# Side-chain replacements in a nanobody designed against 4-carboxymuconolactone decarboxylase

Target, 4-carboxymuconolactone decarboxylase: MDRDTYDKGLAIRTAVLGEDYVRKAAGNVDAFSKPLQDLVTEYCWGAVWGREGLELKTRSMLNLAMIAVLNRPNELSTHIRGALTNGVTREEICEIFLQVGVYAGIPAAVDSFRLARAVFADLDKERA

Starting nanobody (VHH): EVQLLESGGGEVQPGGSLRLSCAASGFTVSDNAVSWYRQAPGKQREWVSTITRKGTTLYAESVKGRFTISRDNAKNTLYLQMSSLRAEDTAVYYCAKPDVEESEDGYYVKDIYWGQGTLVTVKP

Folding the sequences together gives this model.
Amino acid sequence: MDRDTYDKGLAIRTAVLGEDYVRKAAGNVDAFSKPLQDLVTEYCWGAVWGREGLELKTRSMLNLAMIAVLNRPNELSTHIRGALTNGVTREEICEIFLQVGVYAGIPAAVDSFRLARAVFADLDKERA
Amino acid sequence: EVQLLESGGGEVQPGGSLRLSCAASGFTVSDNAVSWYRQAPGKQREWVSTITRKGTTLYAESVKGRFTISRDNAKNTLYLQMSSLRAEDTAVYYCAKPDVEESEDGYYVKDIYWGQGTLVTVKP
């Protein structure tokens, strides 16, 4: 564990996924889940997202496509919210999931569109 | 006890500049990752910039090239130099520090410390 990489990862994770998400994740950590949460914060967010080679928005767009193909709906919903916070537009999300449909299969695209529409509806209600 | 006190906000014309300050007490700024956030009316608070313990700076894409985060270790103060300001930069700006504790099992995030905020208004 490297504290500087962890601190960098925590800052970036908060920036992309939002402070409310990070606070909830921290509050739900127990002895069983702790090693994974530390790995996610340091390795994923600190060591990779923190590199300057791609903008955070671009990393969100890549993540949406990969998670859609992996068929991980909870993670996809979380990262759709994060991508919107990170400056990805609803129109760009449409294009990403169309790309998934062509290269990884229409069923993955259909599921991803359904999840995105649910996230957009939830966000629209939160703003109402 | 950790306290963060922002200052330096005000009204500015488009294209103008401001420097925000965050006076810290209860911790050493140079021993921590510390950040700026902002919240525009009716929007969620969004990350602006972070400086890590080792001095690595990170910026949101919307401010990259226009804002510079820095610190003065002798004054225990965090700064945000803002230039080329735009109407969309209008927001309350907050400094923040995560409460991260190290134990034998790794790192624990207990909370995030926030300042009271300072208002920046960029006139249309």
């Amino acid at each position: 564990m490297d504290r500087d990489t962890y601190d960098k990862g925590l800052a970036i994770r908060t920036a992309v996924l939002g402070e409310d998400y990070v606070r909830k994740a921290a509050g739900n950590v127990d002895a069983f889940s702790k090693p994974l949460q530390d790995l996610v914060t340091e390795y994923c967010w600190g060591a990779v997202w923190g590199r300057e080679g791609l903008e955070l928005k671009t990393r969100s767009m890549l993540n949406l496509a990969m998670i859609a193909v992996l068929n991980r709906p909870n993670e996809l919903s979380t990262h759709i919210r994060g991508a919107l916070t990170n400056g990805v537009t609803r129109e760009e999300i449409c294009e990403i999931f169309l790309q998934v449909g062509v290269y990884a299969g229409i069923p993955a695209a259909v599921d991803s569109f359904r999840l995105a529409r649910a996230v957009f509806a939830d966000l629209d209600k939160e703003r109402a | 006890e950790v306290q963060l006190l922002e200052s330096g906000g005000g009204e500015v014309q488009p294209g103008g500049s401001l420097r925000l300050s965050c006076a810290a007490s209860g911790f050493t700024v140079s021993d921590n990752a510390v950040s700026w956030y902002r919240q525009a009316p009716g929007k969620q608070r969004e990350w602006v910039s972070t400086i890590t313990r080792k001095g690595t700076t990170l910026y949101a894409e919307s401010v990259k090239g226009r804002f510079t985060i820095s610190r003065d270790n002798a004054k225990n103060t965090l700064y945000l130099q803002m230039s080329s300001l735009r109407a969309e930069d209008t927001a309350v700006y907050y400094c923040a520090k995560p409460d991260v504790e190290e134990s034998e099992d790794g790192y624990y995030v207990k909370d995030i410390y926030w300042g009271q905020g300072t208002l920046v208004t960029v006139k249309p």

The site is mostly helical and lies largely near the target's N-terminus. Charged target residues R3, D4, D7 and K8 face the binder's CDR2 and its surroundings. A less polar stretch, including target L10, T14, V22 and A26, lies toward CDR3 and the framework, with target E19 and K34 nearby. Numbering is sequential along each chain and follows no antibody scheme.

All structures and binding outcomes here are computed predictions, not measurements. Each variant is made from, and compared with, the baseline, meaning the best design so far.

## CDR2, the CDR3 loop and neighbouring positions

Given L58V, D105E and G106P, the model expects essentially unaltered binding, and the baseline stays. The shorter V58 keeps target K8 but loses I12. Position 105 gives up its backbone hydrogen bond to target K34, while P106 settles against target V29 and K34. The pose shifts, pairing binder R53 with target D7 but removing CDR3 contacts with target M1 and R3, so gains and losses may cancel.

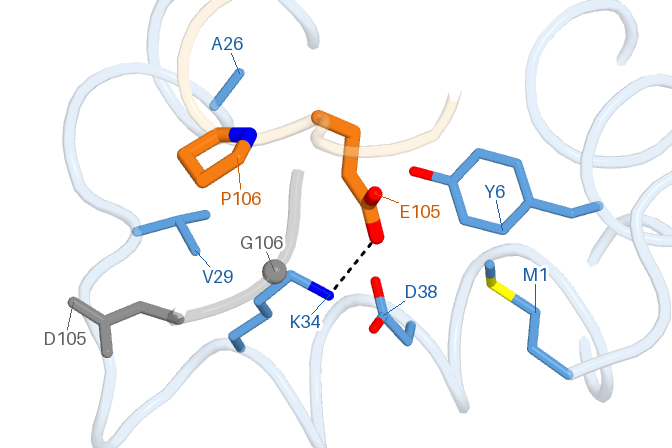
G106P and D105E near target V29, K34 and D38, with the old binder laid onto the new pose (old side chains gray, new ones orange, target residues blue). The close-ups each come from a single predicted structure, whose polar contacts are dashed; the text goes by what most predictions agree on, which may be fewer bonds.

In the A33M, T52Y, Y107S variant, the predicted hold on the target is far weaker. No reliable pose emerges, so only the old contacts can be read: A33 lies against target D7, T52 against K8, and Y107 across M1, D2, R3 and Y6. Crowding at the first two positions or loss of the aromatic ring could be responsible.

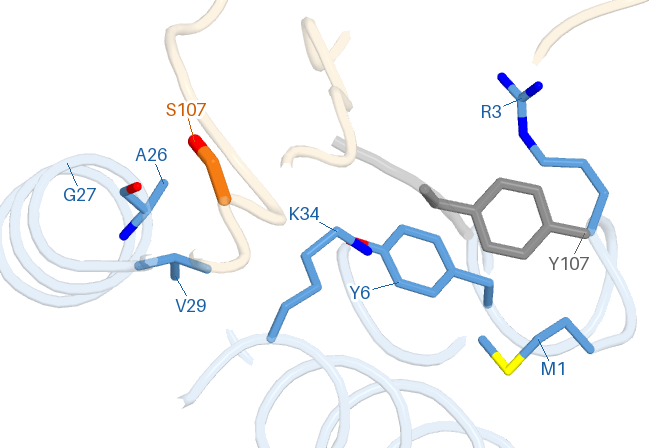
Y107S laid onto the earlier pose, near target M1, R3, Y6 and K34.

Introducing N32H, A33S and T50A brings a predicted decline in binding. In the baseline, N32 only grazes target R3, while A33 and T50 rest on target D7 and A11. The variant cannot be placed with confidence, so disturbance of this close packing is only a possible cause.

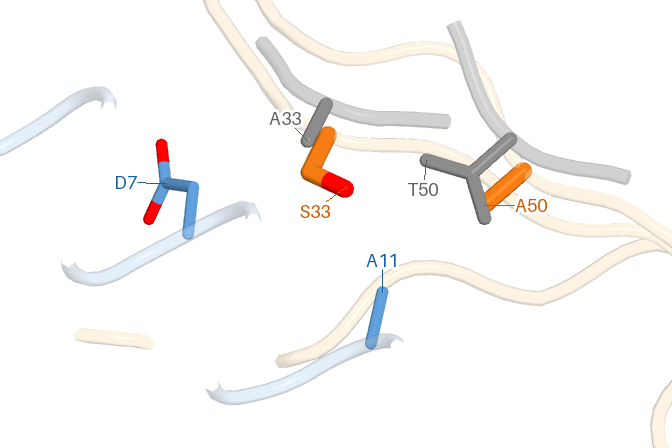
A33S and T50A beside target D7 and A11.

The computed effect of T56S, V100T and I112V is favorable, and this variant becomes the baseline. Where T56 hardly reaches target K8, S56 hydrogen-bonds to target D4. Position 100 loses its contact with target R3, and position 112 remains unengaged. Binder R53 gains a salt bridge and a backbone hydrogen bond to target D7, which binder T52 also contacts. A better-seated CDR2 plausibly outweighs the losses, which include the salt bridge from binder R45 to target E19.

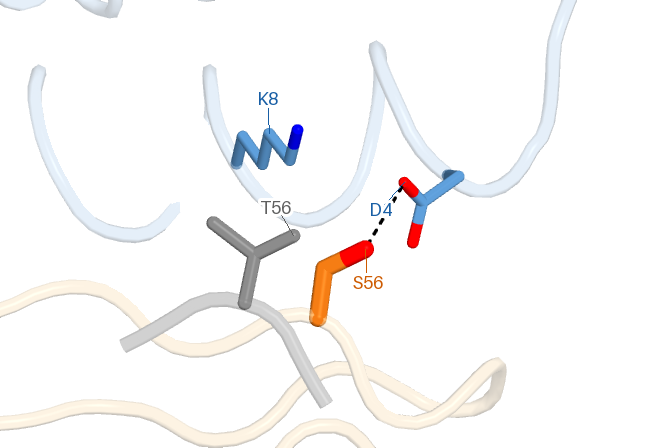
T56S beside target D4 and K8.

Given T52V, S56R and Y108K, the model expects greatly diminished binding and finds no dependable pose. The replacements remove the hydroxyls of T52 and S56, both hydrogen-bonded to target D4, along with the Y108 ring that rests on target V29. Losing the partners of D4 is a reasonable explanation, although no replacement is tested alone.

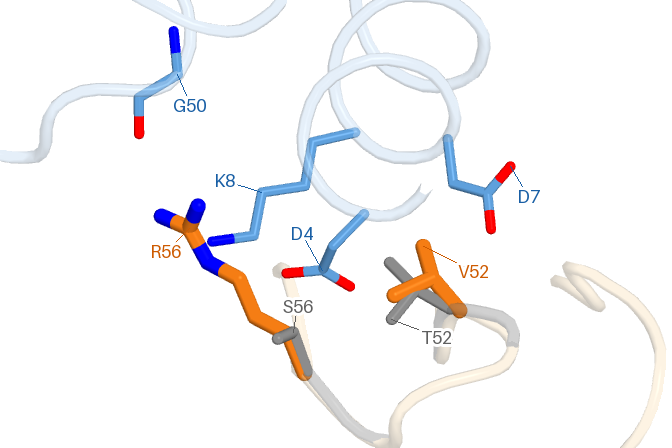
S56R and T52V laid onto the earlier pose, near target D4, D7 and K8.

## The surface around target L10 and the charged N-terminus

In the K54Y, Y108E, V112F variant, the modelled hold is stronger, and all three replacements carry forward. F112 reaches target T14, E19 and V22, where valine has no lasting contact. Y54 covers target R3 as well as D4, whereas E108 gives up the contact with target V29. The added aromatic packing probably helps, but the contributions cannot be separated.

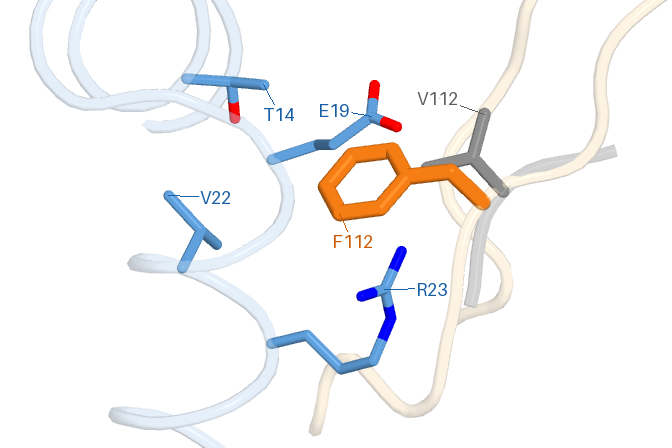
V112F among target T14, E19, V22 and R23.

Introducing V109L and K110Y yields a predicted improvement and a new baseline. L109 keeps target L10 and adds A26, nonpolar partners that suit leucine. Y110, like the lysine before it, only brushes target R23. Binder E108 now forms a salt bridge with target K34, so part of the benefit may be indirect.

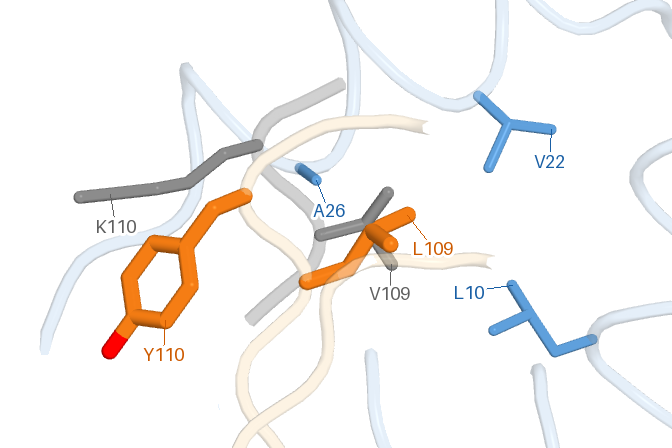
V109L and K110Y near target L10, V22 and A26.

For Y54F with S56D, the computed effect is strongly unfavorable. F54 retains the tyrosine's packing against target R3 and D4. D56, however, replaces a hydrogen bond to target D4 with a negative charge beside it. Repulsion is the likely cost, and a new salt bridge to target K8 does not appear to compensate.

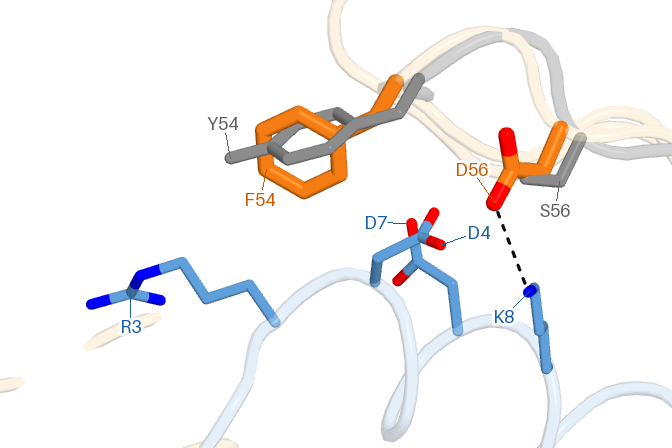
S56D and Y54F beside target R3, D4, D7 and K8.

Given L109E and Y110L, binding is expected to diminish. The charged E109 abandons target L10 and A26, while L110 takes up those contacts and adds V22. Binder Y107 loses its packing against target M1 and Y6, and binder E102 loses its salt bridge to target R3. Covering the patch from the neighbouring position seems to cost contacts elsewhere in CDR3.

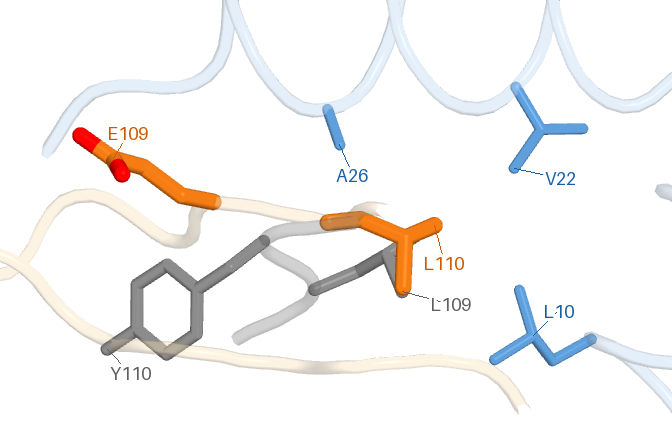
L109E and Y110L near target L10, V22 and A26.

In the T50V, R53W, Y110Q variant, the predicted hold is far weaker, and the pose is uncertain. In the baseline, T50 contacts target A11 and Y110 is marginal, whereas R53 is closely paired with target D7. Tryptophan cannot supply that salt bridge, which makes R53W the leading suspect.

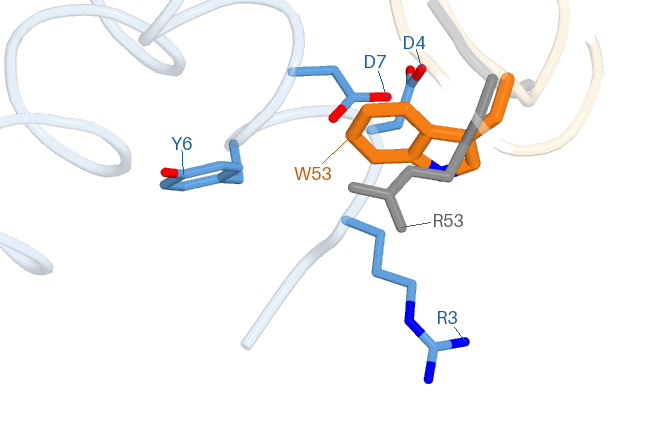
R53W laid onto the earlier pose, near target R3, D4, Y6 and D7.

Introducing E102D and F112Y produces a modelled decline. The shorter D102 keeps the salt bridge to target R3 but loses the accompanying packing. Y112 gains a hydrogen bond to target T14 yet leaves V22, and binder L109 comes off target L10. The new polar contact apparently does not repay the lost packing.

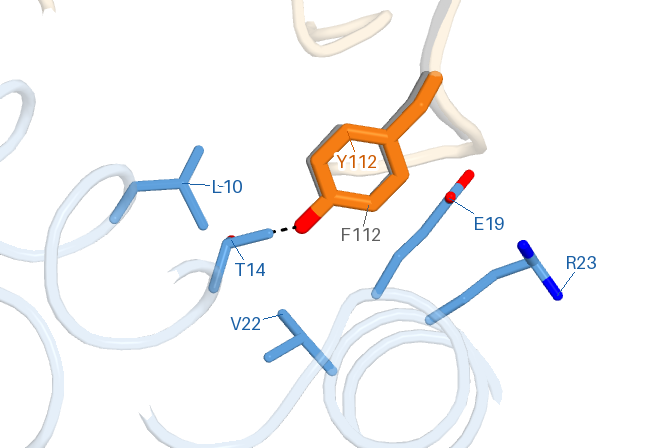
F112Y among target L10, T14, E19 and V22.

## The flanks at target D7 and K34

The predicted effect of R53I and E108D is strongly unfavorable. I53 still touches target R3 but loses all contact with D7. D108 preserves the salt bridge to target K34, though without glutamate's packing. The pose shifts, and binder E102 no longer pairs with target R3. Together with the R53W variant, this suggests that arginine anchors CDR2 on target D7, despite the like charge of target R3 nearby.

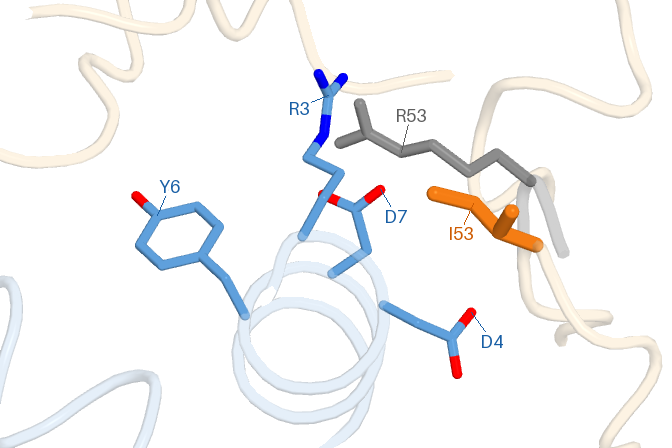
R53I beside target R3, D4, Y6 and D7.

Given S56E and G106W, the model expects greatly diminished binding and offers no trustworthy placement. E56 would again put an acid where serine hydrogen-bonds to target D4. G106 only skims target M1, K34 and D38, and tryptophan might crowd them or restrict the loop's shape.

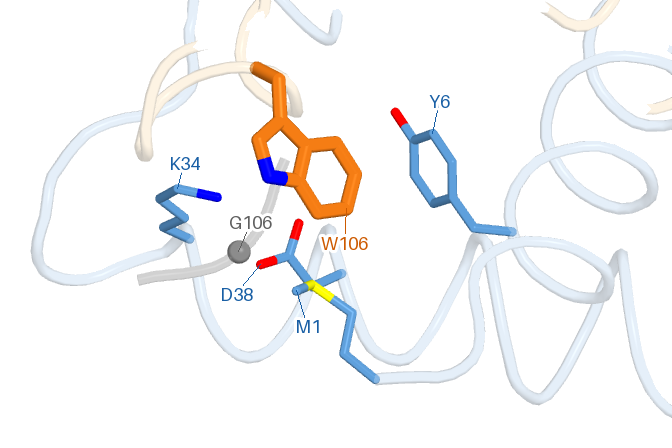
G106W laid onto the earlier pose, near target M1, Y6, K34 and D38.

In the G106L, E108Q, D111E variant, the computed hold is weaker. L106 finds no stable partner, and the neutral Q108 loses the salt bridge to target K34. Binder Y107 also loses its contacts with target M1, Y6 and K34. E111 avoids the like-charge approach of D111 to target E19, but any relief seems insufficient.

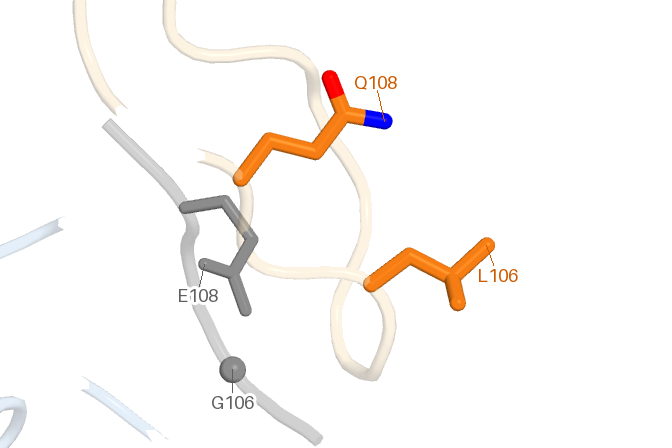
E108Q and G106L, with the old binder laid onto the new pose.

## The CDR3 base and the CDR2 tip

Introducing Y54K, P98F and L109V gives no appreciable shift in predicted binding, and the baseline stays. Where proline contacts only target L10, F98 also reaches T14, E19, V22 and R23. V109 keeps both target L10 and A26. However, K54 loses target R3, and binder E108 no longer packs against target K34. These losses may offset the larger ring's contribution.

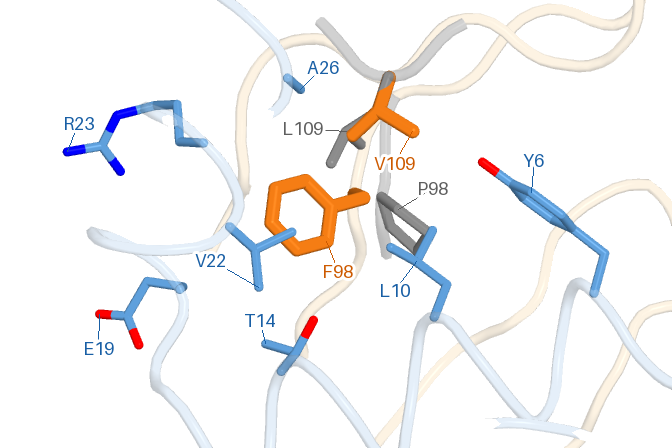
P98F and L109V among target L10, T14, E19, V22, R23 and A26.

## The complete interface

The best design comes from the V109L, K110Y variant and is predicted to bind far better than the starting nanobody. In all, it carries K54Y, T56S, V100T, Y108E, V109L, K110Y and I112F.

Final sequence: EVQLLESGGGEVQPGGSLRLSCAASGFTVSDNAVSWYRQAPGKQREWVSTITRYGSTLYAESVKGRFTISRDNAKNTLYLQMSSLRAEDTAVYYCAKPDTEESEDGYELYDFYWGQGTLVTVKP

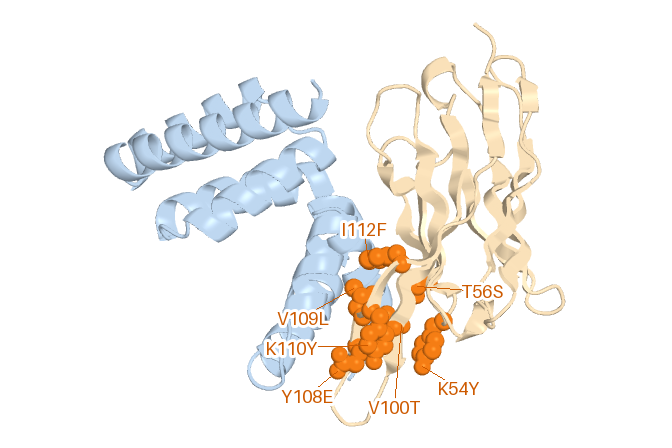
The final complex, with the target pale blue, the binder pale orange and side chains that differ from the start as orange spheres.

At the target's charged N-terminus, the predictions favor a binder with arginine at 53 for target D7 and small hydroxyl side chains at 52 and 56 for target D4. Binder Y54 and E102 meet target R3, Y107 covers target M1 and Y6, and E108 pairs with target K34. On the less polar surface, they favor an aliphatic side chain at 109 for target L10 and A26, and phenylalanine at 112 for target T14 and V22.

The predictions disfavor variants that put a charge at binder position 56 or 109, remove R53 or Y107, or add a hydroxyl to F112. Bulky residues at 33, 52 and 106 also appear only in poorer variants. Because every variant combines replacements, these preferences for individual positions remain inferences.